The target is HypC, a bacterial protein that helps hydrogenase enzymes mature. The binding site is mainly a helical stretch with both acidic and hydrophobic side chains, flanked by strands and loops. The binder is a 122-residue nanobody.

Target sequence: MCLGIPGRIVEISDPTRKLATIDVAGVRREVNVMCIEGDAPLDTLVGAWVLIHVGFAMSRIDEEEARATLDILAQMGEAEDEVAAMRASERMLGAER

Starting nanobody: QVQLQESGGGLVQPGGSLTLSCAASGYTSGILFMGWFRQAPGKENEGVAAILVSVGFTTYADSVKGRFTISRDNAKDTVYLRMNSLKPEDTAIYYCASKGRGEGNSRFYTYWGQGTQVTVSS

Folding the sequences together gives this model.
Amino acid sequence: MCLGIPGRIVEISDPTRKLATIDVAGVRREVNVMCIEGDAPLDTLVGAWVLIHVGFAMSRIDEEEARATLDILAQMGEAEDEVAAMRASERMLGAER
Amino acid sequence: QVQLQESGGGLVQPGGSLTLSCAASGYTSGILFMGWFRQAPGKENEGVAAILVSVGFTTYADSVKGRFTISRDNAKDTVYLRMNSLKPEDTAIYYCASKGRGEGNSRFYTYWGQGTQVTVSS
Repeated sequence: MCLGIPGRIVEISDPTRKLATIDVAGVRREVNVMCIEGDAPLDTLVGAWVLIHVGFAMSRIDEEEARATLDILAQMGEAEDEVAAMRASERMLGAER
Repeated sequence: QVQLQESGGGLVQPGGSLTLSCAASGYTSGILFMGWFRQAPGKENEGVAAILVSVGFTTYADSVKGRFTISRDNAKDTVYLRMNSLKPEDTAIYYCASKGRGEGNSRFYTYWGQGTQVTVSS
């Protein structure tokens, strides 16, 4: 079970439904960004680092915080299982390139 | 100069509780995270719990989930580890560790305390 894994927003995939594509350790997923939406247009979120929980981006963080969080999760063992599963999925998708 | 001071260790019976604290000082650029690690005799150092200071995100090792709680005093650079339902397997030296902002991509936490012994024995 992965709680609070960092990822980077790479595009806004559905502005009406508040959905963005995020990159999680090289694996792309779709998450809801309503929890971190401000007054600025949604596309200003592209490039931001976020913490993801249960399909939602819960908090904005900077890159240094994201890297530190990934290191901690790997040392705790939980993120390692989740990241390995994501990387295996990415390698299957990357083989289609 | 960054310093970490742990306290609160001791001897406790199985099922008992302890609260560890760790006070940090000397940071100039801010703290990214603080956490607790432990090392039992003959075993590798393992992460126990950590908190991302900026947003308060917490994470725990599977072996302590539901029993241990990390928290931070917002007014101080102090973290606490509340340990409930202690088991003999929790016996270890517990270390406070931290990483400050701008300290690079090191695999190791930059600063470590001297450790506090927790012994769970009947």

All structures and outcomes here come from computed models of the complex, not from measurements. Residues are numbered sequentially along each chain, without an antibody numbering scheme. Each variant is made from, and compared with, the best design so far, called the template. Edits always refer to the binder, whose variable loops are CDR1, CDR2 and CDR3.

## Leu52Ala

Problem: Does the Leu52Ala variant hold on to the target more tightly?

Solution: Seemingly not; its predicted grip loosens greatly. Leu52 in CDR2 rests against target Glu65, and with alanine the model finds no reliable binding position. Leucine's bulk probably fills space or supports the loop in a way that a methyl group cannot.

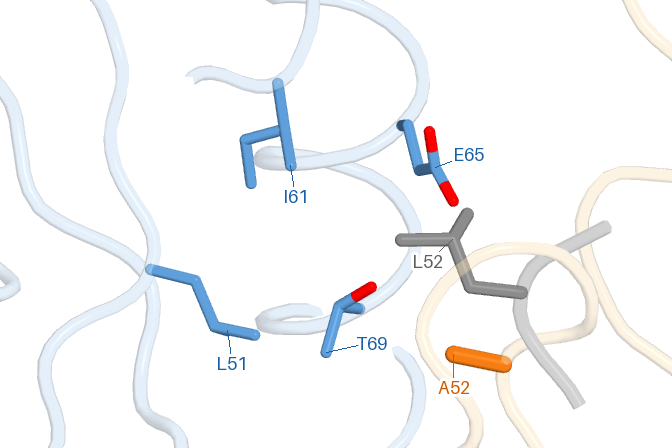
Leu52Ala near target Leu51, Ile61, Glu65 and Thr69, with the old side chain gray, the new one orange and target residues blue. Dashes in these pictures mark polar contacts in a single prediction; the text counts only contacts that most of the models share.

## Ser54Arg

Problem: Is complex formation with the target favoured or disfavoured by Ser54Arg?

Solution: Neither; predicted formation is about the same. Ser54 in CDR2 hydrogen-bonds to target Glu65. Arginine makes a salt bridge there instead and hydrogen-bonds to the backbone of target Arg60. The cost of immobilising and dehydrating a long, charged side chain may cancel the gain, and serine stays.

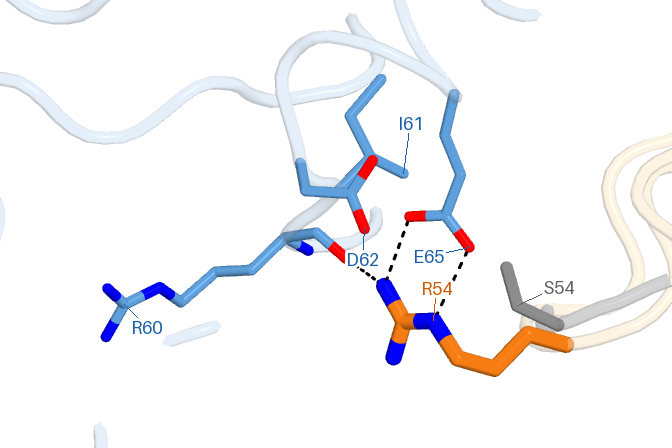
Ser54Arg beside target Arg60, Ile61, Asp62 and Glu65.

## Phe33Tyr

Problem: Could you help me understand the effect of Phe33Tyr on how well the binder recognises the target?

Solution: Predicted recognition improves, and this variant becomes the template. Phe33 in CDR1 lies against target Ala68 and Ile72. Tyrosine keeps that packing, extends it to target Thr69 and hydrogen-bonds to the same threonine. Adding a hydroxyl without giving up the ring seems to outweigh a lost contact between binder Phe57 and target Leu3.

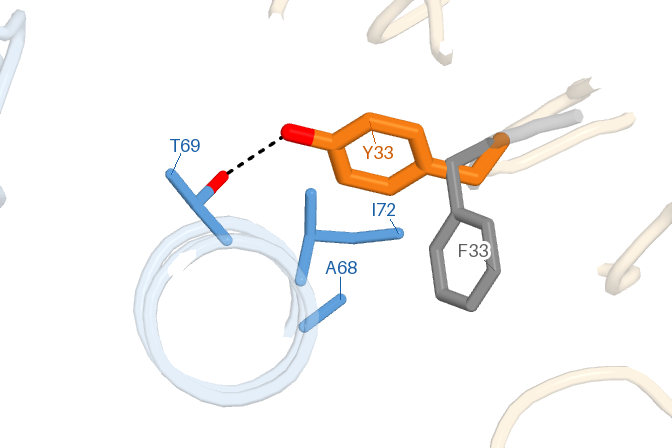
Phe33Tyr with target Ala68, Thr69 and Ile72.

## Arg101Val

Problem: Does the Arg101Val variant bind more tightly?

Solution: Seemingly not; its modelled grip loosens. Arg101 in CDR3 forms salt bridges with target Asp62, Glu64 and Glu65, whereas valine only grazes Glu64. Binder Tyr109 also loses contact with target Ile72. A short, neutral side chain appears poorly suited to this acidic patch, so arginine remains.

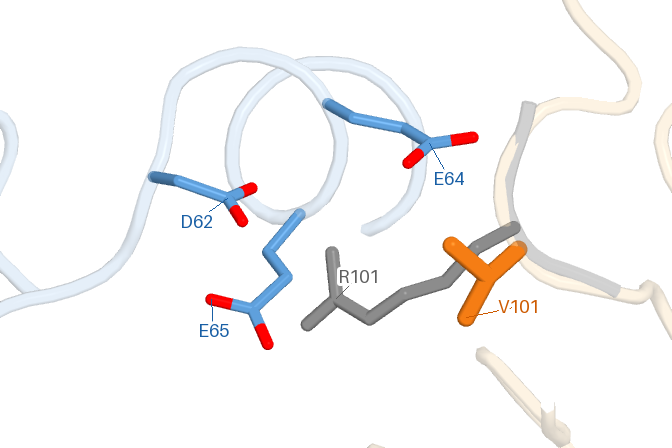
Arg101Val facing target Asp62, Glu64 and Glu65.

## Tyr33His

Problem: Does Tyr33His favour or disfavour complex formation?

Solution: It is predicted to disfavour it. Histidine keeps the hydrogen bond to target Thr69 and the packing against Ala68 and Thr69, but no longer reaches Ile72. Binder Phe57 regains target Leu3, while binder Val55 loses target Ser59. The smaller, more polar ring may cover the helix less well, and tyrosine stays.

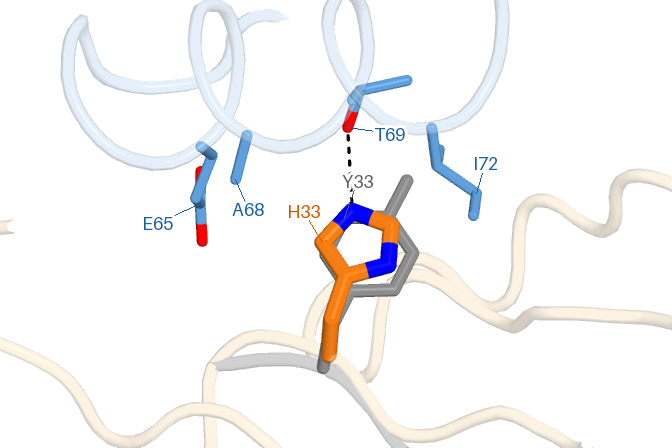
Tyr33His with target Glu65, Ala68, Thr69 and Ile72.

## Leu32Asn

Problem: I wonder if you could explain how Leu32Asn affects recognition of the target.

Solution: Predicted recognition suffers badly. In the template, Leu32 of CDR1 leans on target Glu64, Glu65 and Ala68; with asparagine, no dependable complex emerges. Even glutamates have nonpolar stems, and leucine probably covers these better than a polar amide of similar size.

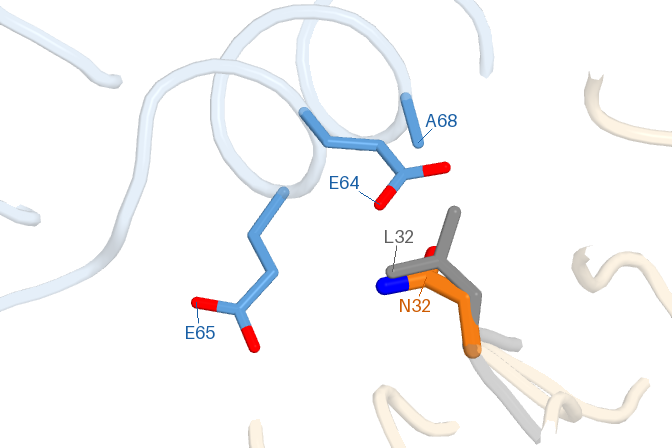
Leu32Asn, laid onto the earlier design's pose, near target Glu64, Glu65 and Ala68.

## Arg101Asn

Problem: Does the Arg101Asn variant grip the target more firmly?

Solution: Seemingly not; the predicted grip is far weaker, and the binder cannot be placed with confidence. Asparagine can donate hydrogen bonds but, like valine, lacks the reach and charge that arginine brings to target Asp62, Glu64 and Glu65. Polarity alone appears insufficient. The contacts do not show why asparagine fares worse than valine.

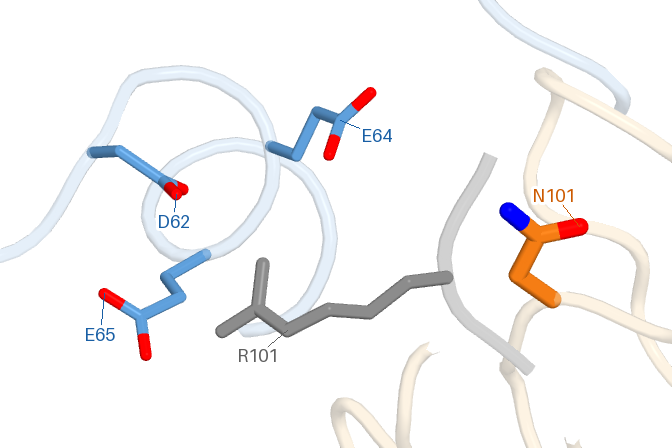
Arg101Asn facing target Asp62, Glu64 and Glu65.

## Leu52Phe + Gly102Ala + Phe108Tyr

Problem: Is complex formation favoured or disfavoured by Leu52Phe + Gly102Ala + Phe108Tyr?

Solution: Strongly disfavoured, according to the model, which settles on no convincing arrangement. In the template, Leu52 touches target Glu65, while in CDR3 the Gly102 backbone hydrogen-bonds to target Glu64 and Phe108 meets target Asp71. Each edit adds bulk, so crowding is plausible, as is strain from losing glycine's flexibility. No single edit can be blamed.

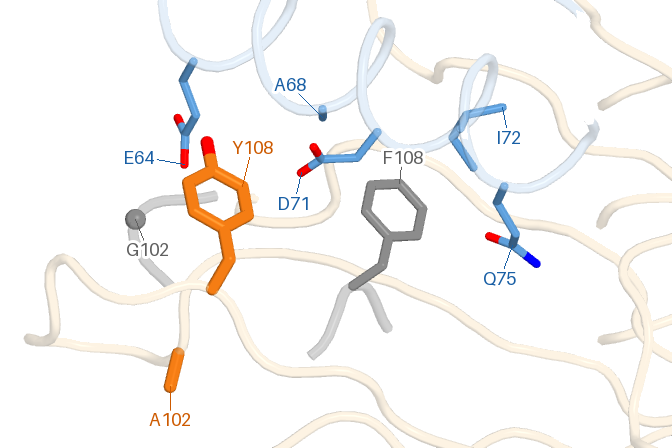
Phe108Tyr and Gly102Ala, laid onto the earlier design's pose, near target Glu64, Ala68, Asp71, Ile72 and Gln75.

## Val53Arg + Phe108Leu + Tyr109Trp

Problem: Could you explain what Val53Arg + Phe108Leu + Tyr109Trp does to recognition?

Solution: Predicted recognition improves, and all three edits enter the template. In CDR3, Trp109 keeps tyrosine's packing against target Ile72 and adds a hydrogen bond to target Gln75. Leu108 gives up phenylalanine's contact with target Asp71, which binder Arg107 now touches. Position 53 in CDR2 has no lasting contact before or after. Binder Leu32 loses target Ala68, and binder Phe37 loses target Gln75.

Tryptophan, with a broad ring and a hydrogen-bond donor, is a plausible contributor, but its effect is not isolated.

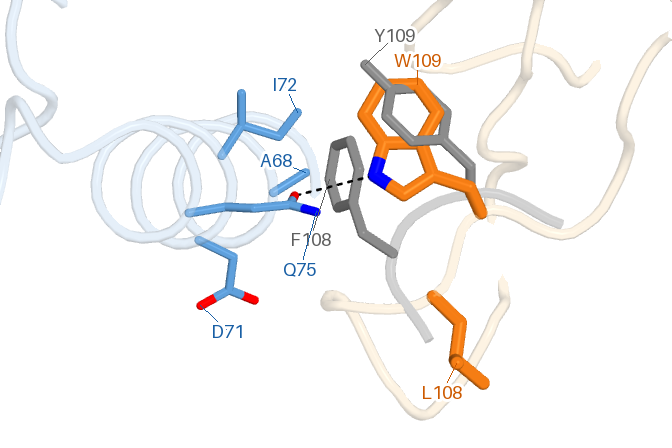
Tyr109Trp and Phe108Leu with target Ala68, Asp71, Ile72 and Gln75.

## Lys99Val

Problem: Does the Lys99Val variant hold the target more tightly?

Solution: Seemingly yes; the predicted grip tightens, making this the new template. Both residues at this CDR3 position merely brush target Ala68 and Ile72. Binder Phe57 gains contact with target Leu73, while binder Leu32 and Arg101 lose packing against target Glu65, and binder Thr59 loses target Ile72. These shifts do not clearly explain the gain. Removing a charge beside a hydrophobic surface may help, or valine may steady the loop's base.

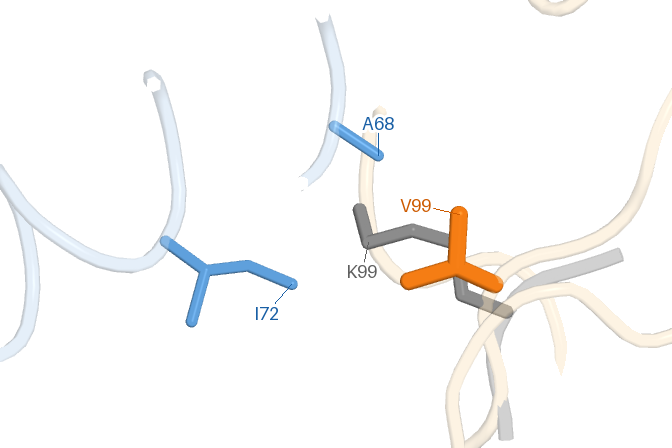
Lys99Val near target Ala68 and Ile72.

## Tyr33His on the current template

Problem: In this setting, is complex formation favoured or disfavoured by Tyr33His?

Solution: Disfavoured again in the prediction. This time histidine retains the packing against target Ala68, Thr69 and Ile72 and the hydrogen bond to Thr69. Binder Val55 even gains target Ile61, and binder Leu108 gains Ile72. Missing contacts therefore cannot explain both histidine results; tyrosine's larger, less polar ring may simply fit better.

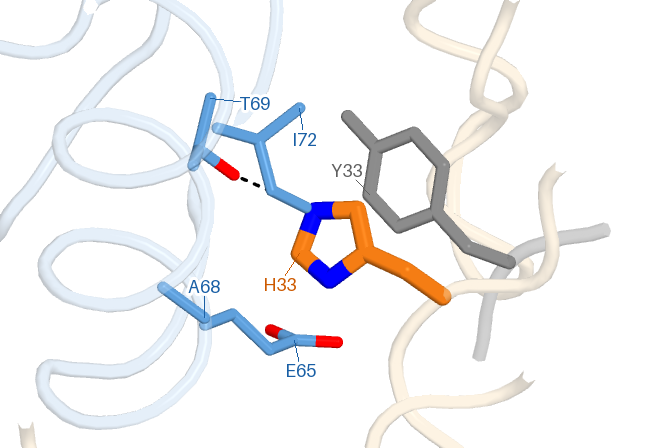
Tyr33His beside target Glu65, Ala68, Thr69 and Ile72.

## Tyr33Ile + Arg101Gln + Leu108Pro

Problem: I wonder how Tyr33Ile + Arg101Gln + Leu108Pro affects recognition of the target.

Solution: Predicted recognition suffers severely, with no trustworthy placement of the binder. Isoleucine cannot make Tyr33's hydrogen bond to target Thr69, and glutamine cannot make Arg101's salt bridges. Proline may distort CDR3 where Leu108 now rests on target Ala68 and Asp71. The result agrees with earlier edits at positions 33 and 101, though the causes cannot be separated.

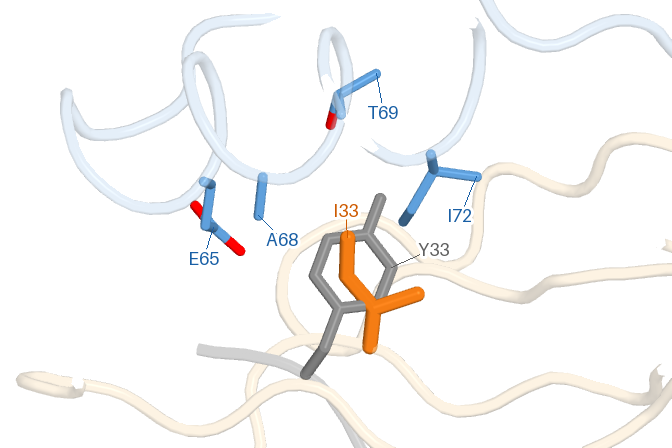
Tyr33Ile near target Glu65, Ala68, Thr69 and Ile72.

## Gly30Ser + Glu103Arg + Arg107Lys

Problem: Does the Gly30Ser + Glu103Arg + Arg107Lys variant hold on more tightly?

Solution: Seemingly not; its modelled grip stays similar, and the template is unchanged. Position 30 in CDR1 and positions 103 and 107 in CDR3 make no persistent target contact in either design. Extra positive charge might seem attractive against an acidic site, but here it finds no steady partner.

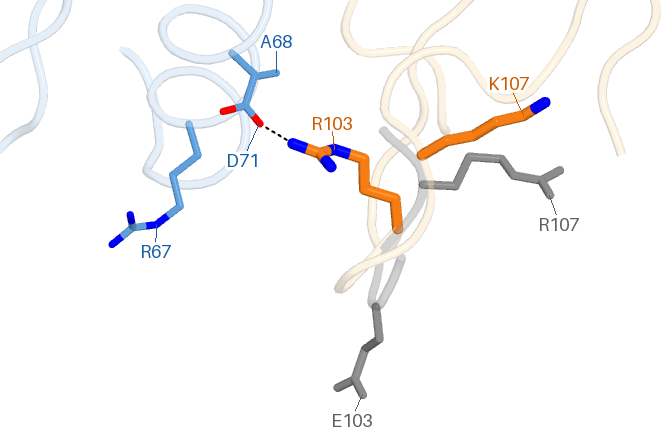
Arg107Lys and Glu103Arg near target Arg67, Ala68 and Asp71.

## Leu32Gly + Tyr33His + Thr59Tyr

Problem: Does Leu32Gly + Tyr33His + Thr59Tyr favour or disfavour the complex?

Solution: It is predicted to disfavour it heavily, leaving no well-defined binding mode. Glycine removes the side chain that meets target Glu64, and histidine at 33 is already unfavourable alone. Tyrosine may crowd the spot where binder Thr59, in CDR2, sits against target Leu73 and Met76, but this combination cannot establish that.

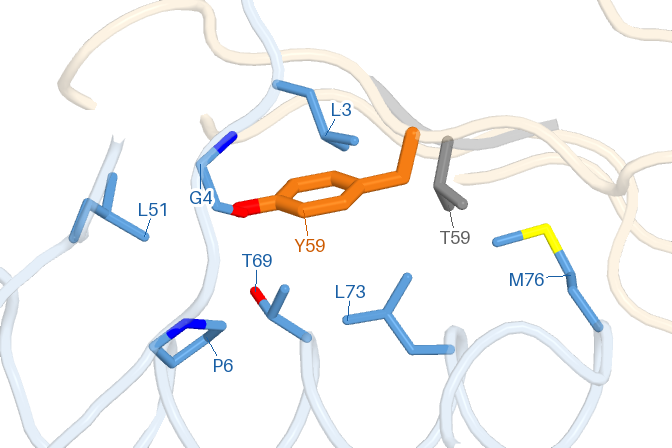
Thr59Tyr with target Leu3, Gly4, Pro6, Leu51, Thr69, Leu73 and Met76.

## Trp109Ala

Problem: Could you help me understand how Trp109Ala changes recognition?

Solution: Recognition is predicted to suffer greatly, and the binder's position becomes uncertain. Alanine can neither cover target Ile72 as tryptophan does nor hydrogen-bond to target Gln75 through its side chain. This suggests that a large ring matters here, although it does not prove that tryptophan beats the original tyrosine.

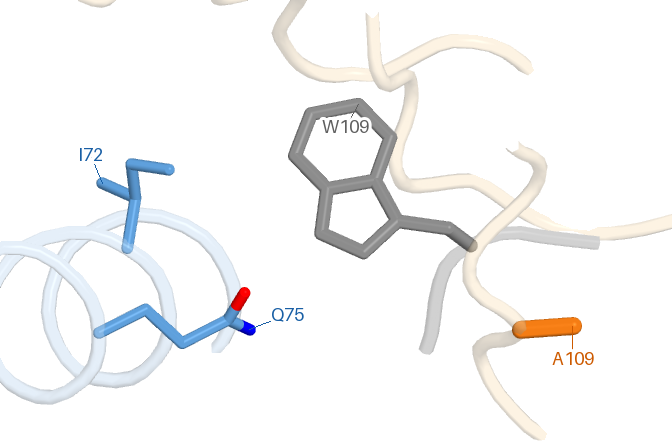
Trp109Ala beside target Ile72 and Gln75.

## Ser29Asp

Problem: Does the Ser29Asp variant have a firmer hold on the target?

Solution: Seemingly not; its predicted hold stays similar. Neither residue at this CDR1 position makes regular contact with the target, so the new charge is probably too distant to matter. Binder Leu108 picks up target Ile72 without evident benefit, and serine stays.

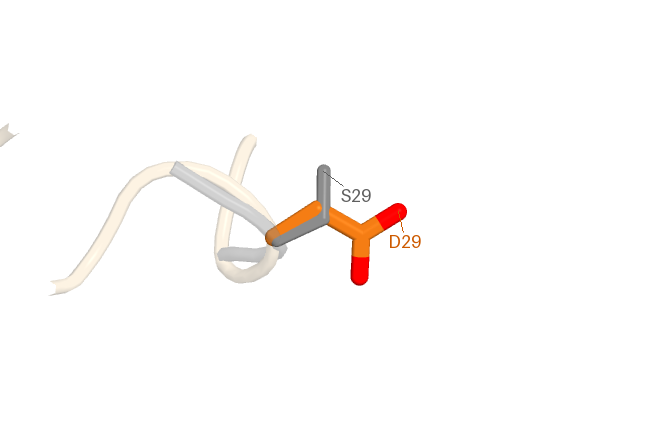
Ser29Asp, with no target residue close enough to be drawn.

## Gly30Ser + Leu32Ile + Arg107Glu

Problem: Is complex formation favoured or disfavoured by Gly30Ser + Leu32Ile + Arg107Glu?

Solution: Neither; modelled formation is essentially unaffected, and the template stands. Ile32 rests on target Glu65 where leucine rests on Glu64, and binder Thr59 regains target Ile72. Positions 30 and 107 still lack stable contacts. Unlike asparagine, isoleucine keeps hydrophobic bulk at position 32, which probably explains why it is tolerated in this combination.

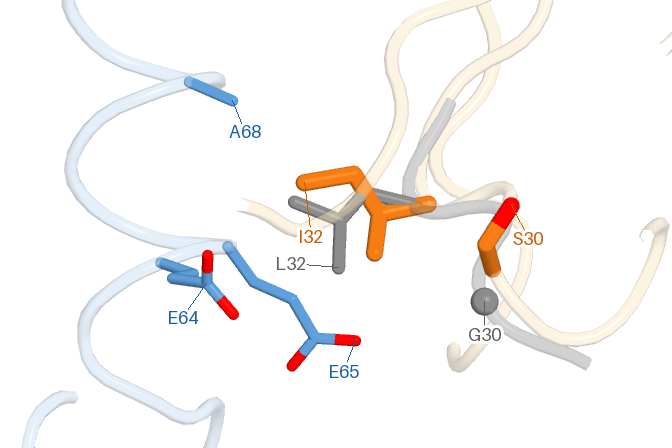
Leu32Ile and Gly30Ser near target Glu64, Glu65 and Ala68.

## What the target wants from a binder

The best design is the template reached with Lys99Val, carrying Phe33Tyr + Val53Arg + Lys99Val + Phe108Leu + Tyr109Trp. It is predicted to bind far better than the starting nanobody, with moderate confidence in the modelled interface.

Final nanobody: QVQLQESGGGLVQPGGSLTLSCAASGYTSGILYMGWFRQAPGKENEGVAAILRSVGFTTYADSVKGRFTISRDNAKDTVYLRMNSLKPEDTAIYYCASVGRGEGNSRLWTYWGQGTQVTVSS

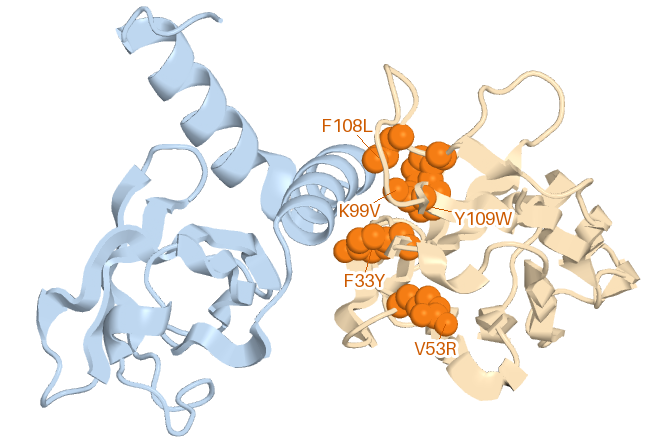
The whole final complex, with the target pale blue, the binder pale orange and side chains that differ from the start as orange spheres.

The predictions favour aromatic residues along the target helix: binder Tyr33 covers Ala68, Thr69 and Ile72 and hydrogen-bonds to Thr69, while binder Trp109 covers Ile72 and hydrogen-bonds to Gln75. For the acidic patch of target Asp62, Glu64 and Glu65, they favour the long, positive Arg101, with leucine or isoleucine at binder position 32 and leucine at 52. Valine is preferred to lysine at binder position 99.

Binder Phe57 lies against target Gly4, Leu51, Thr69 and Leu73, and binder Lys65 pairs with target Glu78, but neither is tested by an edit. Binder Thr59, Gly102 and Leu108 also contribute contacts, but those positions are varied only in combinations.

The predictions argue against shrinking binder positions 33, 52 or 109, making 32 polar, or giving 101 a short, neutral side chain. Charge changes at 29, 54, 103 and 107 bring no computed gain in the variants tried, so the models favour keeping the charge that meets the acidic patch and fitting hydrophobic surface closely to the helix.